# Reshaping the loops of a nanobody against a DUF7668 protein

Our target was a DUF7668 domain-containing protein from an unclassified Ruminococcus, possibly a single domain of it. The site combined an acidic helix bearing aromatic side chains, a neighboring loop and an exposed strand. All structures and binding effects here were estimated by modeling, and none was tested experimentally.

Target sequence: MTEQEAKDLAEPIIKEIVNCMADRRYDLIPDSIGFQAEGITIEDFKEWAEDYLTDNELSHYDRYGVPIDFQPQYDKSLYHQFWVDFDKSGTSFEACYDLSTDGKLNDLTLITEFVLHEDGIKVYIVDLHVM

Starting nanobody: QVQLVESGGGLVQAGGSLRLSCAASRRSVSIKGMAWFRQAPGKEREFVAKIDVKSGSTTYGDSVKGRFTISRDNAEYLVYLQMDSLKPEDTAVYYCAATLKRTTSVAPEAFHYWGQGTQVTVSS

Predicted complex (target, then binder):
């Protein structure tokens, strides 16, 4: 699987998660998306996401694709808003998306994991990481 | 990934003091609490101390209350365990742990990330 194929696979799922965060409809994140850490639920994820906003005096998350004018870098080797990282065995990859508020990156990154199986792909939310 | 690395273990005489440190990723909002556990040979893992990341509230195991102090440096995601008035029965491997849930539980099952442990030996 190429980097571009991984991005193409991940993008619609990332978009759905991000738009659910923006709409405050965490309940609409598909049940098929799991959590990497055992015993973590969507209510925990909502708490992580909402506490970040409160603690940083932010009102919301922007929808997927914001900032529209964002140029991730003048040199693509330096910075990307959306990227993938393959594991060493090639059986999984992480897909990472930098979140924003009011058109500005807010230093929080959504991290997901895509585990490739012969019978399909399993998707897990890993973390909300502060850059 | 969030990783936990303990340091500061060693050999100390009874009545002495040690300070353990645990370094965690400062870049995760999912960590809600951090704790120390210990395990002596042939015994179950025992809760020592916990600190809530947001409130700073602390909880101690009965066997260490008044002698041990948990604290943290929010800016560096560092957690410390100051151990005073050490006794031979404090001899154990000490583990740093982190929970991703806001919980009052001190059971090991409530914790999602664990360090590899650091040995503390208290000689009589």
């Amino acid at each position: 699987m190429t980097e571009q194929e991984a991005k193409d696979l991940a993008e619609p799922i990332i978009k759905e998660i991000v738009n659910c965060m923006a709409d405050r409809r965490y309940d609409l994140i598909p049940d098929s998306i799991g959590f990497q850490a055992e015993g973590i639920t969507i209510e925990d994820f909502k708490e992580w996401a909402e506490d970040y906003l409160t603690d940083n005096e932010l009102s919301h998350y922007d929808r997927y694709g914001v900032p529209i004018d964002f140029q991730p870098q003048y040199d693509k080797s330096l910075y990307h808003q959306f990227w993938v990282d393959f594991d060493k065995s090639g059986t999984s990859f992480e897909a990472c998306y930098d979140l924003s508020t009011d058109g500005k990156l807010n230093d929080l990154t959504l991290i997901t994991e895509f585990v490739l199986h012969e019978d399909g792909i399993k998707v897990y939310i890993v973390d909300l990481h502060v850059m | 990934q969030v990783q936990l690395v303990e340091s500061g273990g060693g050999l100390v005489q009874a009545g002495g003091s040690l300070r353990l440190s645990c370094a965690a990723s400062r870049r995760s909002v999912s960590i809600k609490g951090m704790a120390w556990f210990r395990q002596a040979p042939g015994k179950e893992r025992e809760f020592v101390a916990k600190i809530d990341v947001k409130s700073g509230s602390t909880t101690y195991g009965d066997s260490v209350k008044g002698r041990f102090t948990i604290s943290r440096d929010n800016a560096e995601y560092l957690v410390y365990l100051q151990m005073d008035s050490l006794k031979p029965e404090d001899t154990a491997v000490y583990y740093c742990a982190a929970t991703l849930k806001r919980t009052t539980s001190v059971a090991p099952e409530a914790f999602h990330y664990w360090g590899q442990g650091t040995q503390v030996t208290v000689s009589s």

Numbering runs sequentially along each chain, not by an antibody scheme. Each step altered the nanobody and was compared with the reference, the best design up to then.

## 1. K32H and L100R

We began with Lys32 in CDR1, salt-bridged to target Asp51, and Leu100 in CDR3, which rested against target Ile40 and hydrogen-bonded to Trp48 through its backbone. The K32H and L100R substitutions severely compromised predicted affinity. No reliable pose emerged. Mostly uncharged, histidine may have been a poor partner for aspartate.

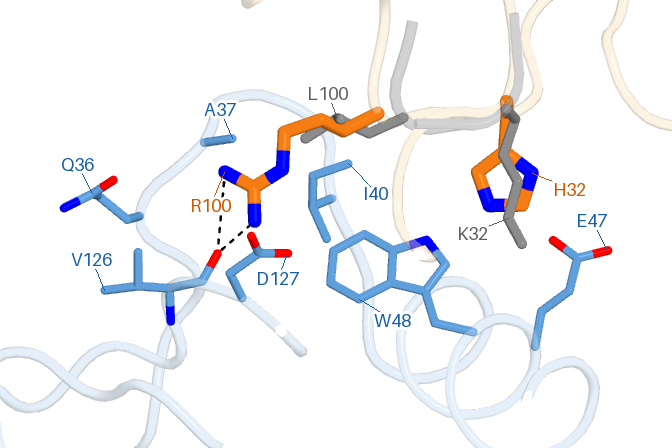
K32H and L100R near target Ile40, Glu47 and Trp48, with old side chains gray, new ones orange and target residues blue. The close-ups each come from a single predicted structure, whose polar contacts are dashed; some don't hold up in repeat predictions, and the text doesn't count them.

## 2. K54R and L100F

K54R changed a CDR2 lysine that grazed target Asp51 and Asp55, while L100F enlarged the leucine beside target Ile40. Taken together, they appeared to disfavor binding in the model. The placement was too uncertain to suggest why.

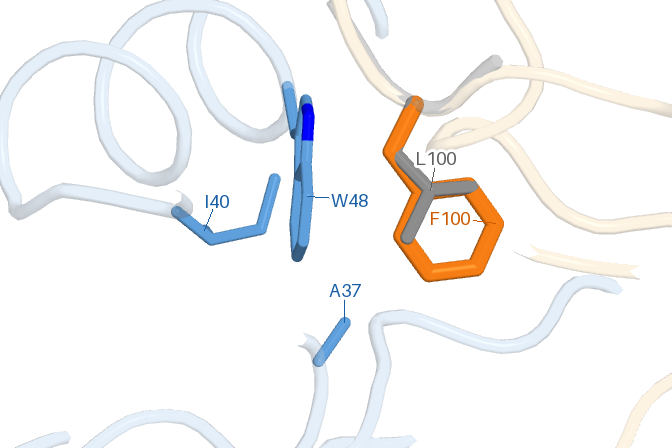
L100F beside target Ala37, Ile40 and Trp48.

## 3. R27F and S28H

In CDR1, Arg27 hydrogen-bonded along the target strand from His129 to Met131, and Ser28 to target Asp127. What R27F and S28H produced was weaker predicted binding. Without a trustworthy pose, we could only suspect that the rings disturbed this strand pairing.

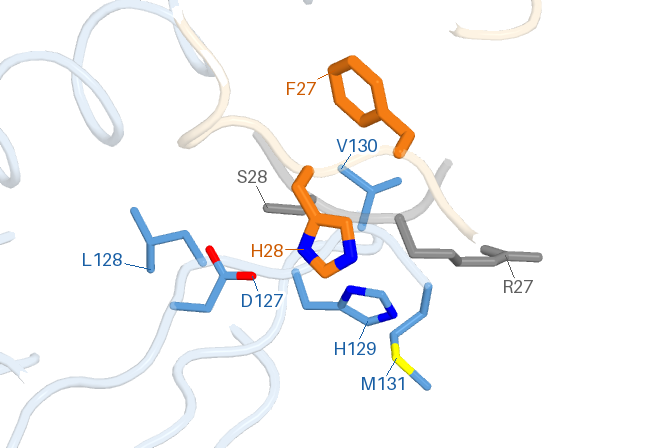
R27F and S28H along target Asp127 to Met131.

## 4. V29I and L100A

Val29 in CDR1 nestled among target Trp48, Tyr52, Leu108 and Leu128, pairing backbones with Leu128. V29I enlarged it, while L100A trimmed the leucine against target Ile40. These substitutions sharply reduced predicted affinity, and the pose became uncertain. The pocket may have lacked room, or the leucine's bulk may have been missed.

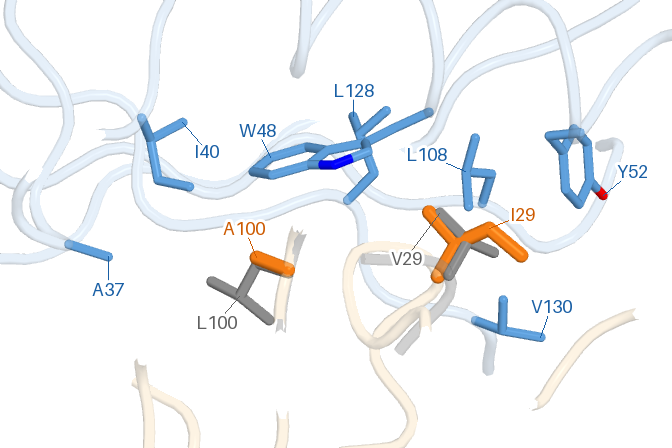
V29I and L100A with target Ile40, Trp48, Tyr52 and Leu128.

## 5. S28P and L100F

S28P replaced the serine bonded to target Asp127, and L100F again replaced the leucine beside Ile40. As a pair, they were predicted to disfavor binding. Phe100 reached target Ala37, Ile40 and Trp48, but Pro28 only brushed the strand, and nanobody Arg27 lost its backbone bond to target His129. Lost hydrogen bonding plausibly outweighed the added packing.

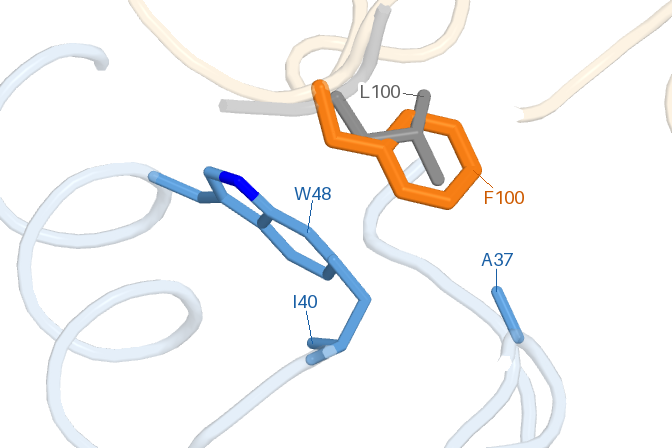
L100F among target Ala37, Ile40 and Trp48.

## 6. S30N and K101F

Ser30 in CDR1 touched target Trp48 and hydrogen-bonded to Asp127. Lys101 in CDR3 lay across target Ile40, bonding to Gly39's backbone and salt-bridging Asp44. What S30N and K101F gave was much weaker predicted binding. No dependable pose remained, perhaps because phenylalanine could replace neither of lysine's polar roles.

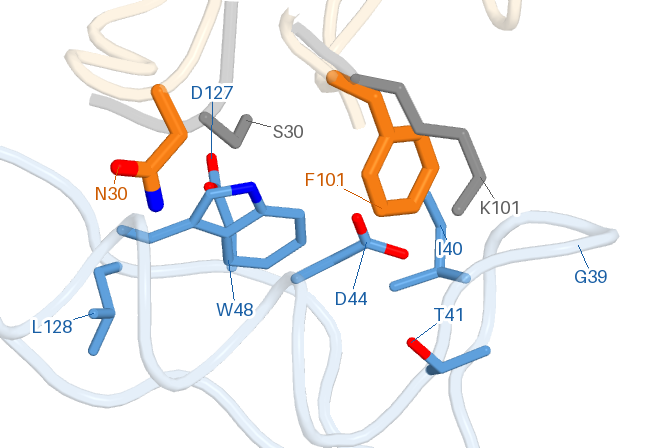
S30N and K101F, laid onto the earlier design's pose, near target Asp44, Trp48 and Asp127.

## 7. K32R and G33S

K32R exchanged the lysine paired with target Asp51, and G33S altered a neighbor with no lasting target contact. The substitutions boosted predicted affinity, and both entered the reference. Arg32 kept the salt bridge and also leaned against target Trp48, as its flat, charged tip is suited to do. Ser33 stayed off the target, though it may have helped shape the loop.

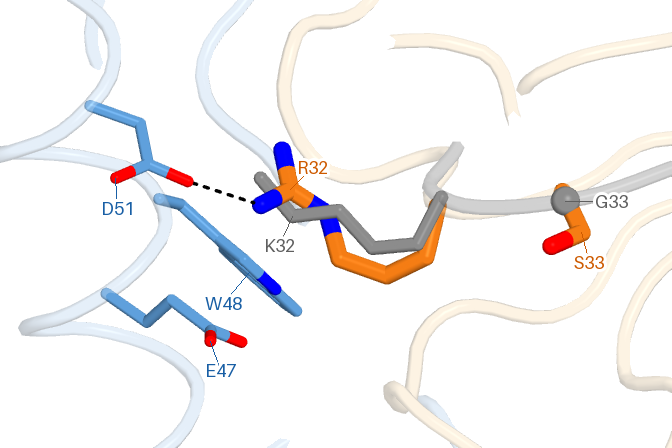
K32R and G33S near target Glu47, Trp48 and Asp51.

## 8. S28E and L100Q

S28E replaced the hydroxyl bonded to target Asp127, and L100Q made the leucine beside target Ile40 polar. Together, they appeared to disfavor modeled binding. Glu28 hydrogen-bonded to target His129 and Gln100 to Asp127, but Glu28 also brought negative charge close to that aspartate. Repulsion, along with nanobody Arg32 leaving target Trp48, probably offset the gains.

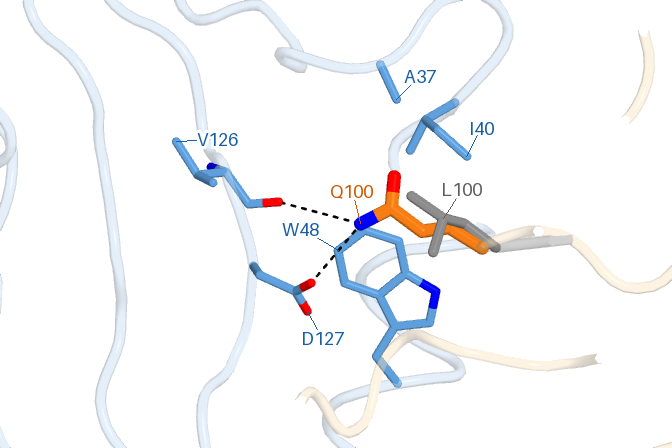
L100Q near target Ile40, Trp48 and Asp127.

## 9. S30H and K101Y

S30H and K101Y put rings in place of the serine by target Trp48 and Asp127 and the lysine bridging Asp44. What they produced was far weaker predicted binding, with no credible pose. As in step 6, crowding, lost charge or both could have been responsible.

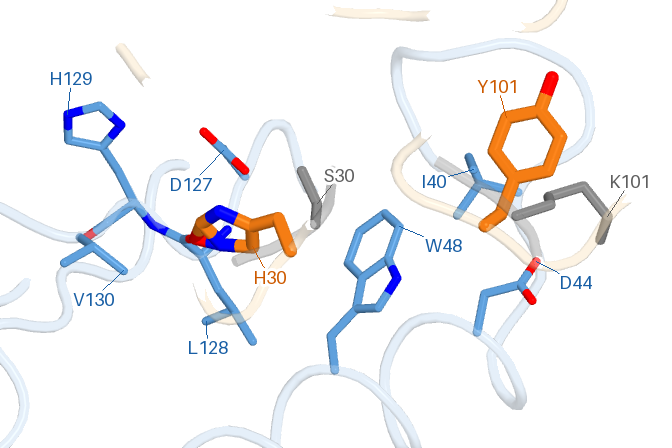
S30H and K101Y near target Asp44, Trp48 and Asp127.

## 10. S28T and T99I

S28T added a methyl to the serine bonded to target Asp127, while T99I changed a CDR3 residue without stable target contact. The pair raised predicted affinity and was carried forward. Thr28 kept that bond and added one to target Leu128's backbone, suggesting a small hydroxyl suited this strand. Ile99 remained off the target.

Elsewhere, nanobody Arg26 gained a hydrogen bond to target His129 as Arg27 lost its own. Nanobody Leu100 left target Ile40, and Arg102 lost its salt bridge to Asp51.

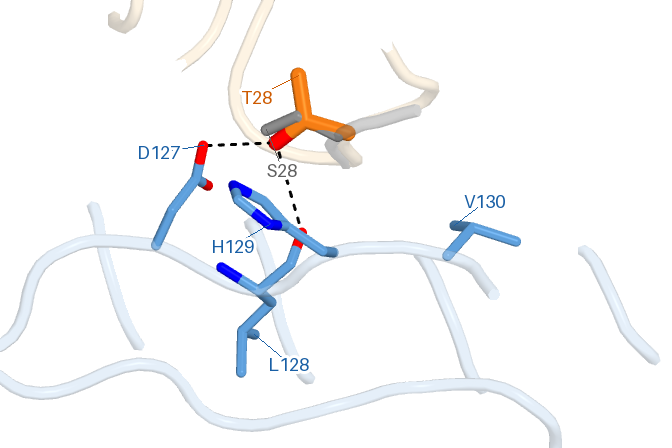
S28T beside target Asp127, Leu128 and His129.

## 11. R26G and R32A

R26G removed the CDR1 side chain bonded to target His129, and R32A the one engaging Trp48 and Asp51. In combination, they were predicted to disfavor binding strongly. The model found no convincing pose, plausibly because CDR1 had lost its hold on both strand and helix.

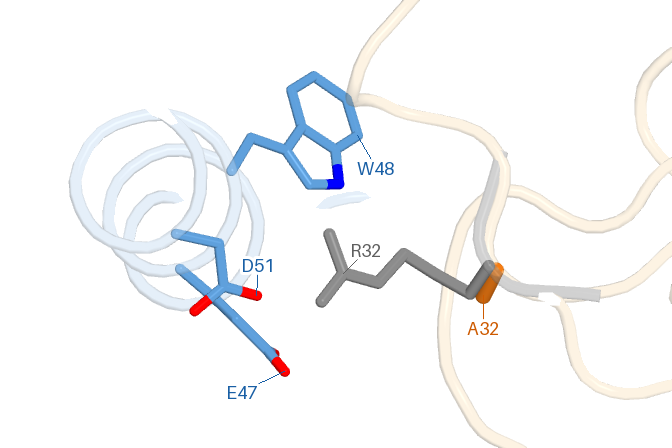
R32A near target Glu47, Trp48 and Asp51.

## 12. M34D and A110S

Neither Met34 in CDR1 nor Ala110 in CDR3 touched the target consistently. What M34D and A110S yielded was tighter predicted binding, and both joined the reference. The new residues also stayed off the target, and nanobody Arg26 lost its hydrogen bond to target His129. The contacts did not explain this gain.

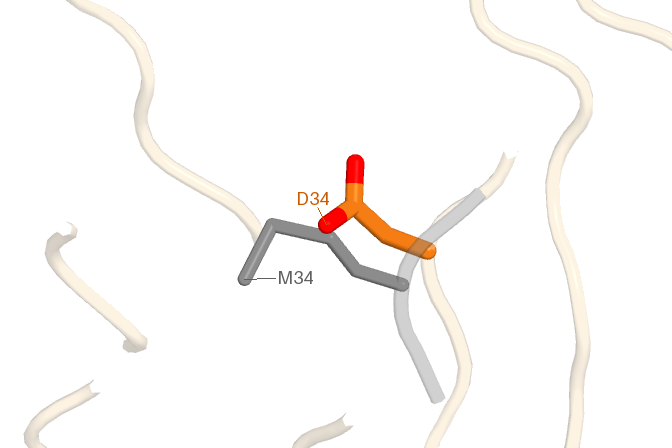
M34D, with no target residue close enough to be drawn.

## 13. L100I and R102D

Leu100 now offered just its backbone bond to target Trp48, while Arg102 in CDR3 salt-bridged target Glu47. The L100I and R102D substitutions badly compromised predicted affinity. Ile100 contacted target Ile40 and Trp48, but nanobody Arg32 left Trp48, and Asp102 faced Glu47 with like charge. Trading attraction for repulsion was a likely cost.

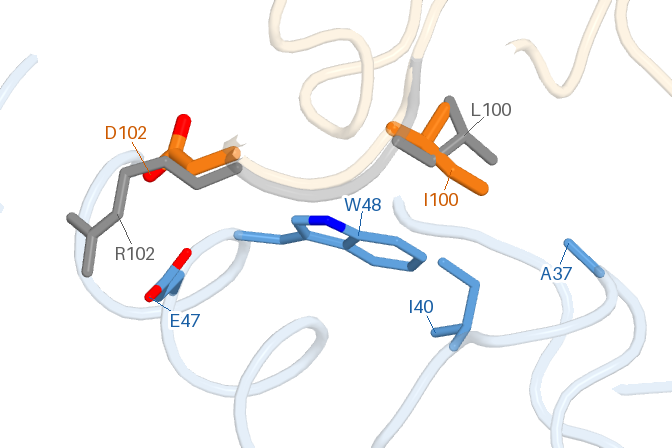
L100I and R102D near target Ile40, Glu47 and Trp48.

## 14. S30L and R102Y

S30L replaced the serine hydrogen-bonded to target Trp48 and Asp127, and R102Y the arginine paired with Glu47. Jointly, they appeared to disfavor binding heavily in the model. Leu30 reached target Leu128 but could not bond to Asp127, and Tyr102 scarcely met Glu47. Despite gains elsewhere, nanobody Thr28 lost its Leu128 bond and Val29 its Trp48 contact, suggesting the bulk displaced CDR1.

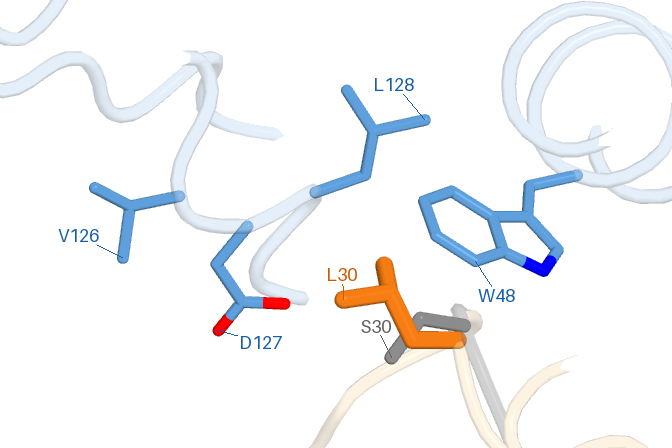
S30L near target Trp48, Asp127 and Leu128.

## 15. R32K and T104D

R32K restored lysine where arginine engaged target Trp48 and Asp51, and T104D changed a CDR3 residue with no persistent target contact. What resulted was weaker predicted binding. Lys32 kept both partners and touched target Glu47, while Asp104 stayed clear, so contacts offered little explanation. Arginine may have fitted better, or the added negative charge may have suited this acidic site poorly.

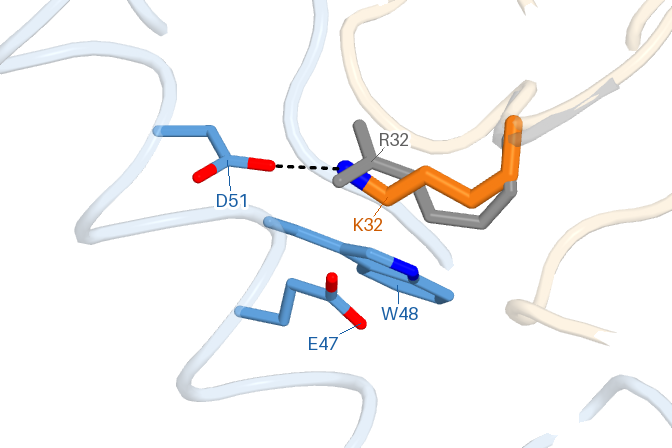
R32K beside target Glu47, Trp48 and Asp51.

## 16. L100I and R102L

L100I revisited the leucine backbone-bonded to target Trp48, and R102L replaced the arginine bridging Glu47. These substitutions greatly lowered predicted affinity. Ile100 again met target Ile40 and Trp48, and nanobody Arg32 again left Trp48. Leu102 touched Glu47 without a salt bridge, so repulsion was evidently not required for a large loss.

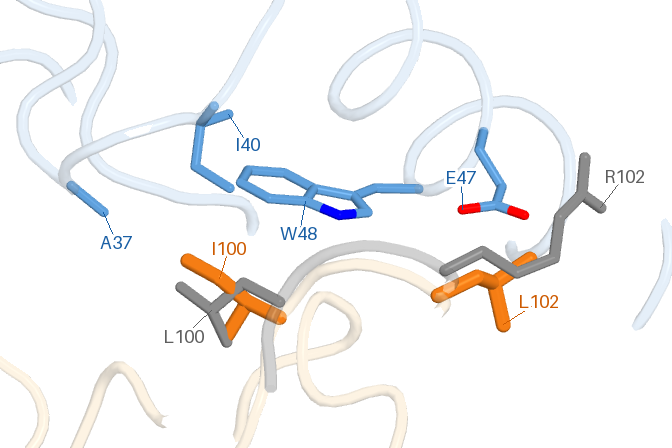
L100I and R102L near target Ile40, Glu47 and Trp48.

## 17. S30F and R102Q

S30F replaced the serine by target Trp48 and Asp127, and R102Q neutralized Glu47's partner. Taken together, they were predicted to disfavor binding severely. Phe30 reached target Phe45 and Leu128 but lost the Asp127 bond, and Gln102 made no lasting contact. Although new contacts formed elsewhere, nanobody Thr28 lost its Leu128 bond and Val29 left Leu108. Extra hydrophobic surface seemingly could not repay these losses.

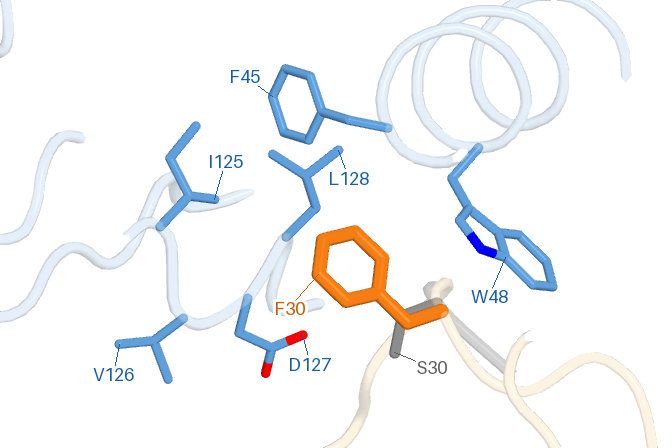
S30F near target Phe45, Trp48, Asp127 and Leu128.

## What this target wants

The best design came from step 12 and carried S28T, K32R, G33S, M34D, T99I and A110S. It had a confidently modeled interface and far better predicted binding than the start.

Final nanobody: QVQLVESGGGLVQAGGSLRLSCAASRRTVSIRSDAWFRQAPGKEREFVAKIDVKSGSTTYGDSVKGRFTISRDNAEYLVYLQMDSLKPEDTAVYYCAAILKRTTSVAPESFHYWGQGTQVTVSS

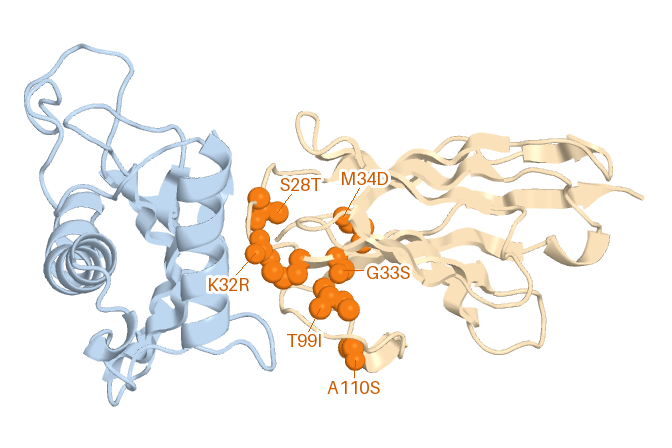
The final complex, target pale blue and nanobody pale orange, with side chains that differ from the start as orange spheres.

Because substitutions came in pairs, individual preferences remained inferences. Along the target strand, the predictions favored backbone pairing through nanobody Arg27 and Val29, with that valine seated among target Trp48, Tyr52, Leu108 and Leu128. On either side they favored small hydroxyls, Thr28 and Ser30, bonding to target Asp127.

Against the acidic helix they favored long, positive side chains: nanobody Arg32 and Lys54 at target Asp51, Lys101 at Asp44, and Arg102 at Glu47. Nanobody Leu100 supplied a backbone bond to target Trp48, and no design replacing it improved.

The predictions argued against enlarging position 30, placing acids beside the target's acids, and giving up positive charge at 32, 101 or 102, even for more hydrophobic contact.